# Recognition of a peptidase C39-like domain by a minibinder

The target is a peptidase C39-like domain-containing protein from *Burkholderia lata*.

Target sequence: MADCNCPADLLTALTAAGVNAQILAGPLSAQDITNQLKNSRAIGVRIAWSSSNAHFVSVFGIYDTQTQGIWVDVGDPDVGGGVGTTSLDALKANYRSGGGVWTHTYLTA

Starting binder: QIIYRSKGGGEKDGINLEKLILLLIAEAAQYEDDEKQVKKLKKAIDNVLKRLGVKEDEIVPFKGKKIKAKDLKEAAEKYYYKLKQ

The predicted pose of the binder on its target:
Amino acid sequence: MADCNCPADLLTALTAAGVNAQILAGPLSAQDITNQLKNSRAIGVRIAWSSSNAHFVSVFGIYDTQTQGIWVDVGDPDVGGGVGTTSLDALKANYRSGGGVWTHTYLTA
Amino acid sequence: QIIYRSKGGGEKDGINLEKLILLLIAEAAQYEDDEKQVKKLKKAIDNVLKRLGVKEDEIVPFKGKKIKAKDLKEAAEKYYYKLKQ
């Protein structure tokens, strides 16, 4: 029984921090991400590499590069520097080494 | 081309920054080794402020108070340990 940063764990932590949040299964579309950010709502994201290896990151920016797809600013406390930019496609299905997959979304209010 | 990025600090726009900082704290709190996570959290906060163009002396809201952006790292550390209790 691996402990894997279960989907509810971030929701519990956000509630304790005074952030009202809603958990959804799966990733958001670029349009949904844009709508959240336009409403001043950063987005929580759960990435899983396996049943026992998951991490939480945040999305706080989105860009249309016109030629190389949609890219996002990612806050990731588990990497050096804590901030990066990746394509939305990679965030959804191939995040960092090992091919992490976006399993859950945390809408903040 | 930027579609949207969370707004920087400032009284009218500080809510977006505050929620991003709180989200980063909550995420860091999910890992073990508190000292390591606080170090990473502070670096992430510095880089977020830099990327958003938030100046050190800019006044931003955090947990019901208004503080200078340069003080966010210490405020976040304090709140991180509050969550871990």
């Amino acid at each position: 029984m691996a402990d894997c940063n279960c989907p509810a764990d971030l929701l519990t932590a956000l509630t304790a921090a005074g952030v009202n949040a809603q958990i959804l299964a799966g990733p958001l579309s670029a349009q949904d991400i844009t709508n959240q950010l336009k409403n001043s709502r950063a987005i929580g994201v759960r990435i899983a590499w396996s049943s026992s290896n998951a991490h939480f990151v945040s999305v706080f920016g989105i860009y249309d590069t016109q030629t190389q797809g949609i890219w996002v600013d990612v806050g990731d406390p588990d990497v050096g520097g804590g901030v990066g930019t990746t394509s939305l496609d990679a965030l959804k299905a191939n995040y960092r080494s090992g091919g992490g997959v976006w399993t859950h979304t945390y809408l903040t209010a | 081309q930027i579609i949207y990025r969370s707004k920087g600090g400032g009284e009218k726009d500080g809510i977006n920054l505050e929620k991003l900082i709180l989200l980063l704290i909550a995420e860091a709190a999910q890992y073990e080794d508190d000292e390591k996570q606080v170090k990473k959290l502070k670096k992430a906060i510095d880089n977020v402020l830099k990327r958003l163009g938030v100046k050190e002396d800019e006044i931003v809201p955090f947990k019901g108070k208004k503080i200078k952006a340069k003080d966010l790292k210490e405020a976040a550390e304090k709140y991180y340990y509050k969550l871990k209790q």

All structures and outcomes here are computed predictions, judged at the interface, and none has been measured.

## The first strand and the helical face

The first round puts phenylalanine in place of the binder's Ile3, isoleucine in place of Ser6, tryptophan in place of Leu23 and threonine in place of Asn47. On the target, Ile3 rests against Thr34 and Ile62 through Asp64, Ser6 hydrogen-bonds to the Phe60 backbone, Leu23 meets Leu14, Ala42, Gly44 and Ser58, and Asn47 hydrogen-bonds to the Gly81 backbone. The variant shows a predicted loss in affinity and cannot be placed reliably on the target. Tryptophan may be too bulky, but any of the replacements could be responsible.

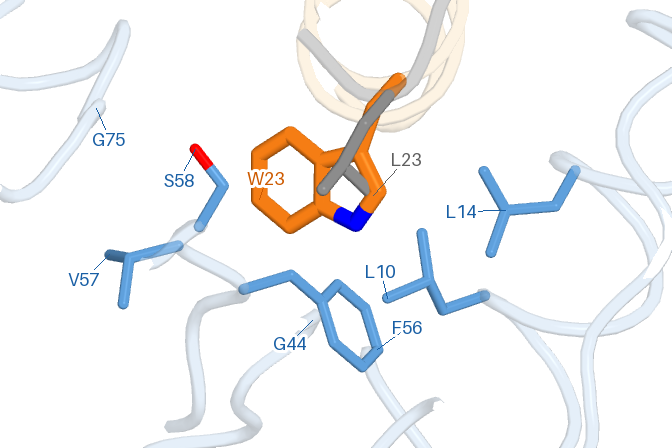
Tryptophan (orange) in place of Leu23 (gray), with the target's Leu14, Gly44 and Ser58 among the residues in blue. Each close-up shows one of several predicted models, with close polar atoms joined by dashes; the discussion ignores those that don't recur across predictions.

The starting design remains the template, the best design so far, on which each round builds. Next comes arginine in place of Leu20, which lies against the target's Ala42 and Phe60. The binder is expected to lose affinity, and again no dependable bound arrangement emerges. A charge is probably costly to bury on this nonpolar patch.

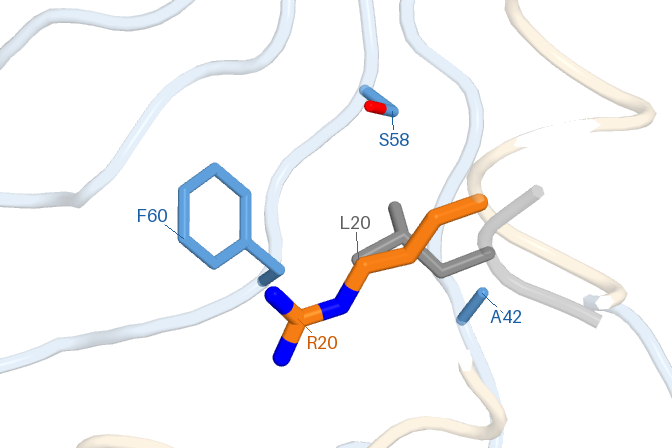
Arginine in place of Leu20, with the target's Ala42, Ser58 and Phe60.

Methionine in place of Glu27 alters a first-helix residue that touches the target's Leu10, Phe56 and Val57. This is predicted to help binding greatly, and the variant becomes the template. Met27 keeps those neighbors and adds the target's Pro77. The likely reason is that glutamate must shed water here with no countercharge in return, whereas methionine offers a nonpolar chain of similar reach.

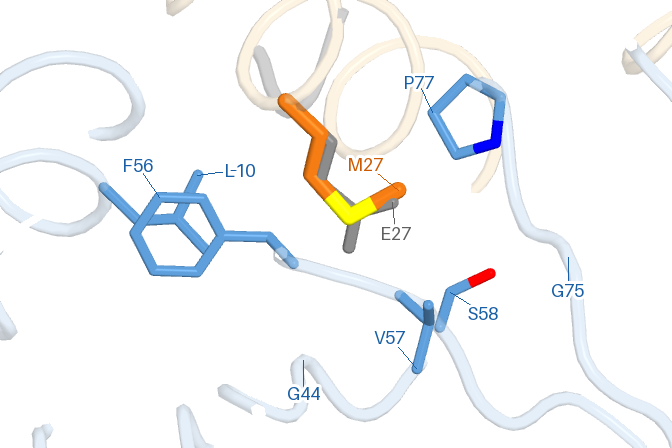
Methionine in place of Glu27, with the target's Leu10, Phe56, Val57 and Pro77.

The following round puts valine in place of Ala44, a second-helix residue now touching the target's Pro77. The variant shows a computed gain in affinity and is carried forward. Val44 lies against the target's Val83, while the binder's Lys40 settles on Pro77 and Val79 and gives up its salt bridge to Asp78. The larger nonpolar side chain probably fills the space beside Val83 better.

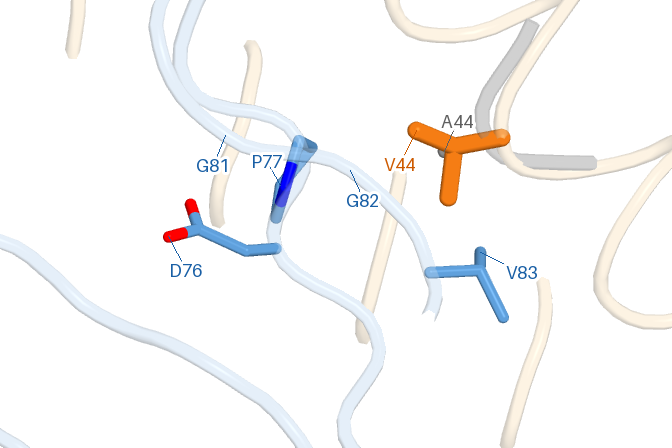
Valine in place of Ala44, with the target's Pro77, Gly82 and Val83.

## The flanks of the interface

Leucine in place of Tyr79 removes a third-helix ring that leans on the target's Ala17. Predicted affinity stays level with the template, which is retained. Leu79 only grazes Ala17, suggesting that this outlying contact contributes little.

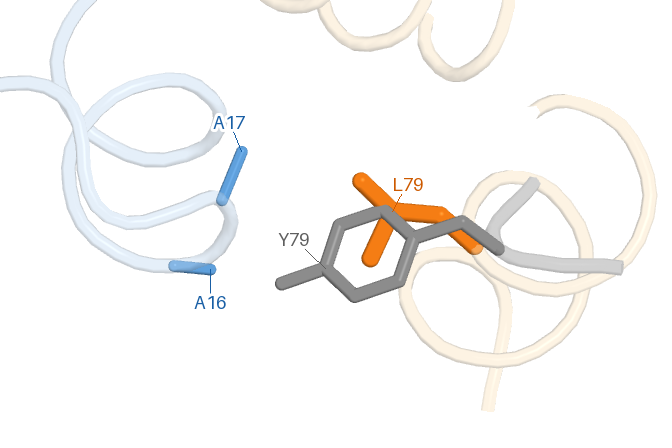
Leucine in place of Tyr79, with the target's Ala16 and Ala17.

The next round combines tyrosine in place of Arg5, glycine in place of Ser6, valine in place of Ile15 and serine in place of Tyr79. In the template, Arg5 has no lasting partner, Ser6 skims the target's Leu37 and Phe60, Ile15 skims its Ser40, and Tyr79 meets its Ala17. The set is predicted to be neutral for binding and is not kept. Tyr5 lies against the target's Thr34, Leu37, Lys38 and Ile62, with a backbone hydrogen bond to Ile62, and Val15 reaches Ala42 and Phe60. Gly6 and Ser79 hold nothing steadily. The strand may simply have slipped, exchanging old contacts for comparable ones.

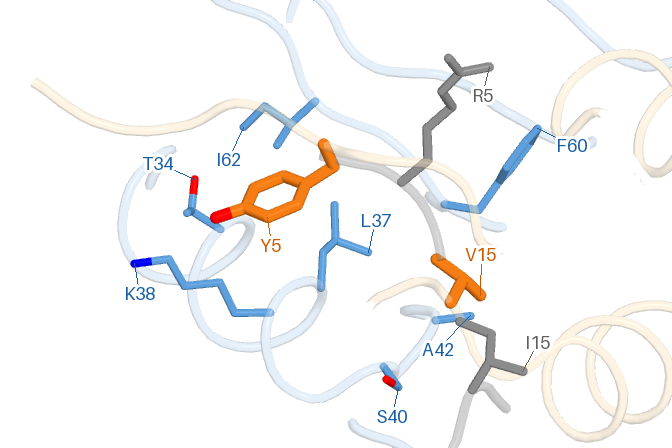
Tyrosine in place of Arg5 and valine in place of Ile15, with the target's Leu37, Lys38, Ala42, Phe60 and Ile62.

Arginine in place of Gln1 changes the binder's tip, which brushes the target's Asp64, Thr65 and Gln66. The variant shows essentially no change in computed affinity and is set aside. Arg1 rests on Gln66 but forms no salt bridge with Asp64, so its charge seems to go unused.

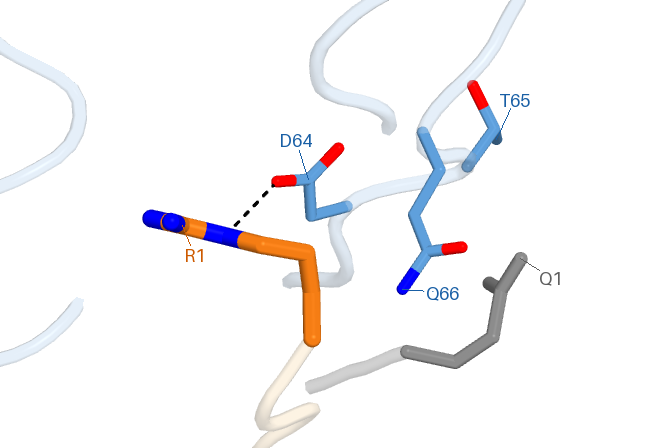
Arginine in place of Gln1, with the target's Asp64, Thr65 and Gln66.

## The helices and their partners, from Leu10 to Asp73 of the target

One round brings tyrosine in place of Leu22, isoleucine in place of both Met27 and Gln30, and lysine in place of Arg51. On the target, Leu22 touches Val19, Met27 spans Leu10, Phe56 through Ser58 and Pro77, and Gln30 meets Asp9 and Phe56. Arg51 lies on the target's Phe60, salt-bridges to Asp73 and hydrogen-bonds to Thr85. The binder is expected to match the template, which stays. Tyr22 still meets Val19, Ile27 loses only Ser58, Ile30 adds Leu10 and Ala13, and Lys51 keeps both polar links. Preserving nonpolar character at 27 and charge at 51 plausibly explains the tolerance.

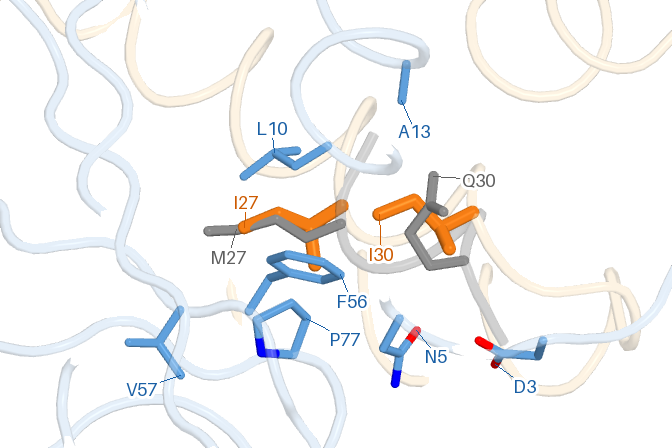
Isoleucine in place of Met27 and Gln30, with the target's Leu10, Ala13, Phe56, Val57 and Pro77.

Another combination puts threonine in place of Ile2, valine in place of Ile15, aspartate in place of Ala26 and histidine in place of Arg51. Ile2 lightly touches the target's Ile62 through Asp64, Ile15 skims Ser40, Ala26 sits against Ala13 and Leu14, and Arg51 pairs with Asp73. Together these are predicted to hinder binding severely, and they are discarded. Thr2 loses its light contact, and Val15 still skims Ser40. His51 hydrogen-bonds to Asp73, but the salt bridge and the Thr85 link are gone. Asp26, a poor helix former, holds its charge close against Ala13 and Leu14. Either of these last two changes could be costly, though neither is tested alone.

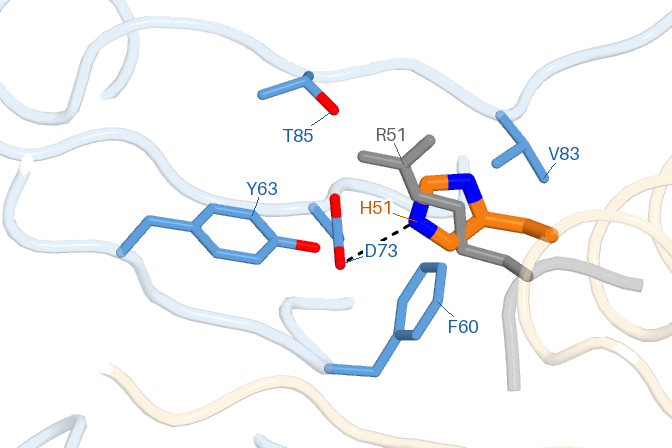
Histidine in place of Arg51, with the target's Phe60, Asp73, Val83 and Thr85.

Tryptophan in place of Leu52 enlarges a side chain resting on the target's Phe60. The variant shows a modelled loss in affinity and is dropped. Trp52 still touches Phe60 and finds no other partner. Crowding is possible, but the contacts do not explain the loss.

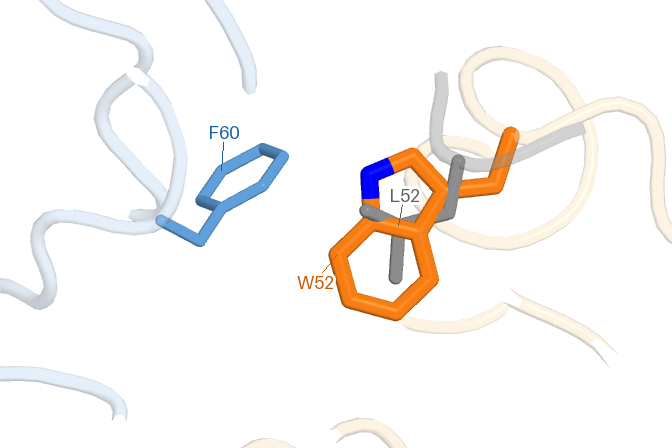
Tryptophan in place of Leu52, with the target's Phe60.

The next round joins asparagine in place of Lys12, methionine in place of Leu23, lysine in place of Glu32 and leucine in place of Tyr79. Lys12 and Glu32 have no regular partners, Leu23 touches the target's Leu14 and Gly44, and Tyr79 its Ala17. The binder is expected to gain affinity over the template, and all four replacements are carried forward. Met23 additionally reaches the target's Ala42 and Ile43, and Lys32 forms a salt bridge with its Asp3. Asn12 stays free, and Leu79, neutral earlier on its own, just brushes Ala17. The flexible methionine and the new charge pair are plausible contributors, but their shares cannot be separated.

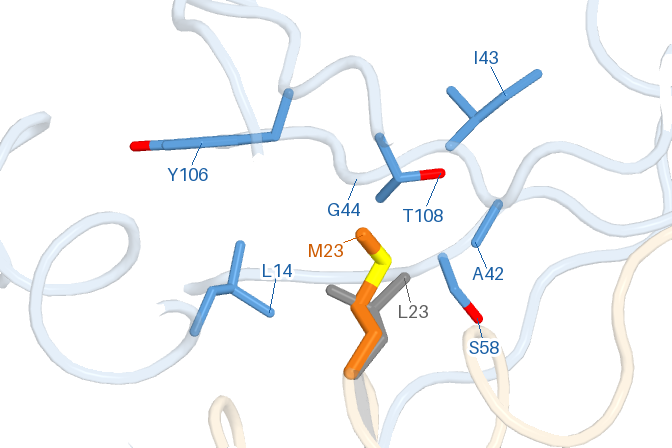
Methionine in place of Leu23, with the target's Leu14, Ala42, Ile43 and Gly44.

Glutamate in place of Ala26 returns to the position facing the target's Ala13 and Leu14. It is predicted to be neutral for binding and is not adopted. Glu26 keeps both contacts and adds the target's Ala17. Longer than aspartate, it may carry its charge out toward water. An acid at this position is therefore not enough in itself to explain the earlier large loss.

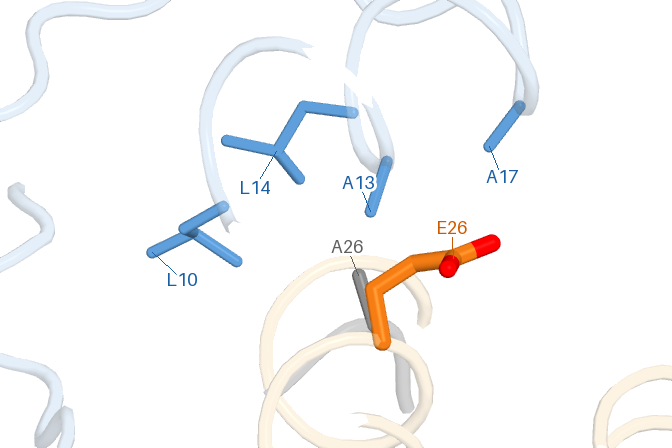
Glutamate in place of Ala26, with the target's Ala13, Leu14 and Ala17.

A further round puts asparagine in place of Lys19, methionine in place of both Gln30 and Tyr31, and lysine in place of Arg51. Lys19 and Tyr31 hydrogen-bond to the target's backbone at Ala109 and Phe56 respectively, Gln30 touches Phe56, and Arg51 links Asp73 and Thr85. The variant shows no appreciable change in predicted affinity, so the template stands. On the target, Asn19 meets Val19, Met30 spreads onto Asp9, Leu10 and Ala13, and Met31 lies along His55, Pro77 and Asp78. Lys51 keeps the salt bridge but not the Thr85 link. Added packing may offset the lost hydrogen bonds.

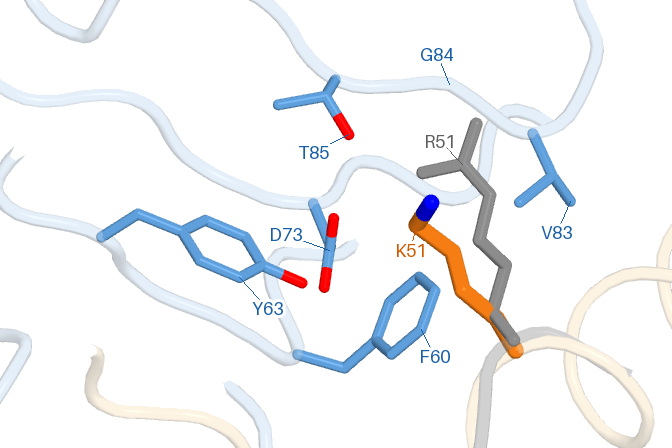
Lysine in place of Arg51, with the target's Phe60, Asp73 and Thr85.

## The paired strands

Histidine in place of Tyr4 changes a ring that lies on the target's Leu37 and Lys38, at a residue whose backbone pairs with Ile62. The binder is expected to be on a par with the template, which is kept. His4 preserves these contacts and hydrogen-bonds to the Leu37 backbone, so a smaller ring appears sufficient.

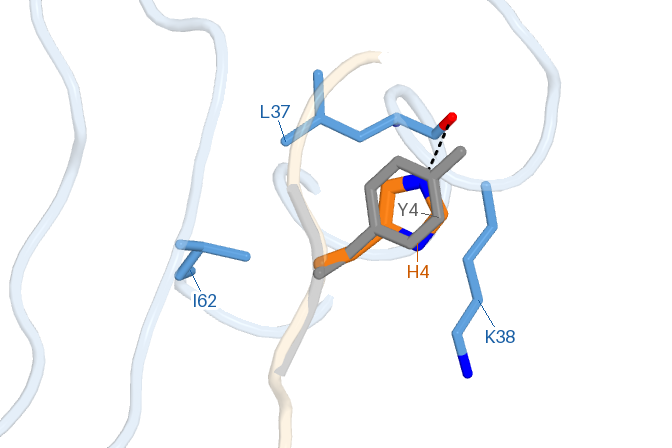
Histidine in place of Tyr4, with the target's Leu37, Lys38 and Ile62.

Histidine in place of Gln1 alters a residue whose backbone now hydrogen-bonds to that of the target's Asp64. The replacement is predicted to be neutral for binding and is left behind. His1 only skims Asp64 through Gln66, suggesting that this bond at the strand's end matters little.

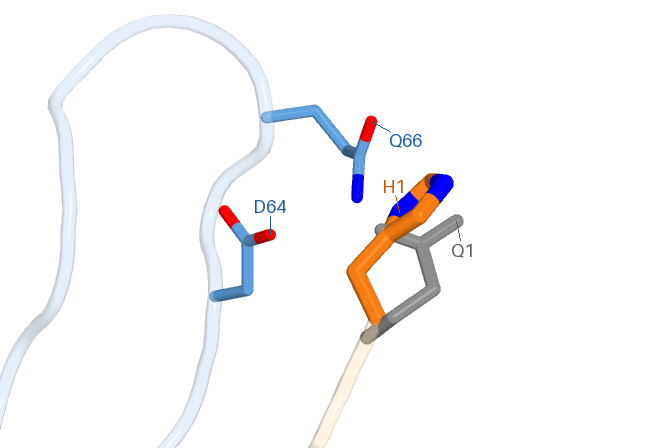
Histidine in place of Gln1, with the target's Asp64 and Gln66.

Serine in place of Gln1 shortens the same residue beside the target's Asp64. The variant shows about the same computed affinity, and the template is unchanged. Ser1 makes only glancing contact with the target's Tyr63. A loosely held terminus would explain why long, short and charged side chains fare alike.

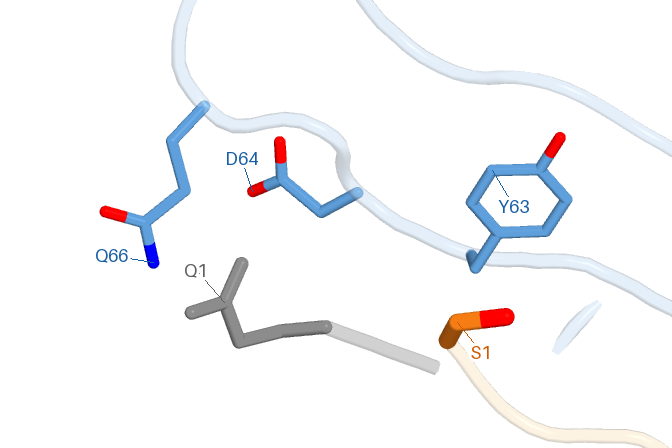
Serine in place of Gln1, with the target's Tyr63, Asp64 and Gln66.

## What the target asks of a binder

The best design carries Asn12, Met23, Met27, Lys32, Val44 and Leu79. It is predicted to bind far better than the starting design, with a confidently modelled interface.

Final binder: QIIYRSKGGGENDGINLEKLILMLIAMAAQYKDDEKQVKKLKKVIDNVLKRLGVKEDEIVPFKGKKIKAKDLKEAAEKLYYKLKQ

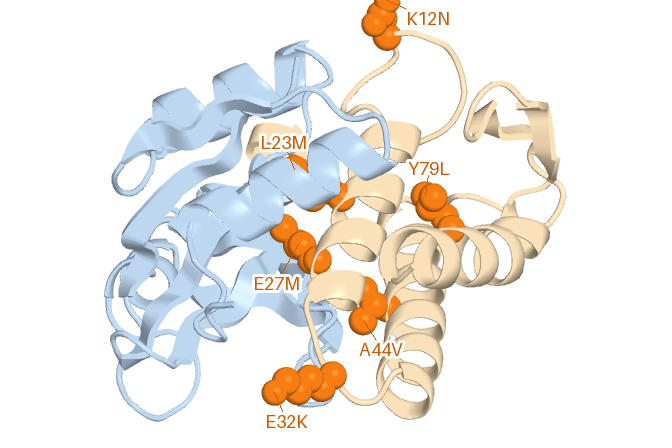
The final complex, with the target pale blue, the binder pale orange and the side chains that differ from the start as orange spheres.

The predictions favor a nonpolar face on the binder's first helix. Position 27 gives the clearest lesson: methionine suits the target's Leu10, Phe56, Val57 and Pro77 far better than glutamate, and isoleucine is tolerated in combination. Leucine at 20 covers the target's Phe60, and methionine or leucine at 23 fits against Leu14 and Gly44.

On the second helix, the models favor valine at 44 against the target's Val83 and leucine at 52 against Phe60. They are also consistent with a need for arginine or lysine at 51, opposite Asp73. Lys32 may add a useful link to the target's Asp3. The binder's first strand pairs with the backbone around the target's Ile62 and accepts either tyrosine or histidine at 4, while positions 1 and 79 are permissive.

The predictions argue against arginine at 20, glutamate at 27 and tryptophan at 52. Tryptophan at 23, aspartate at 26 and histidine at 51 also call for caution, although each appears only alongside other replacements.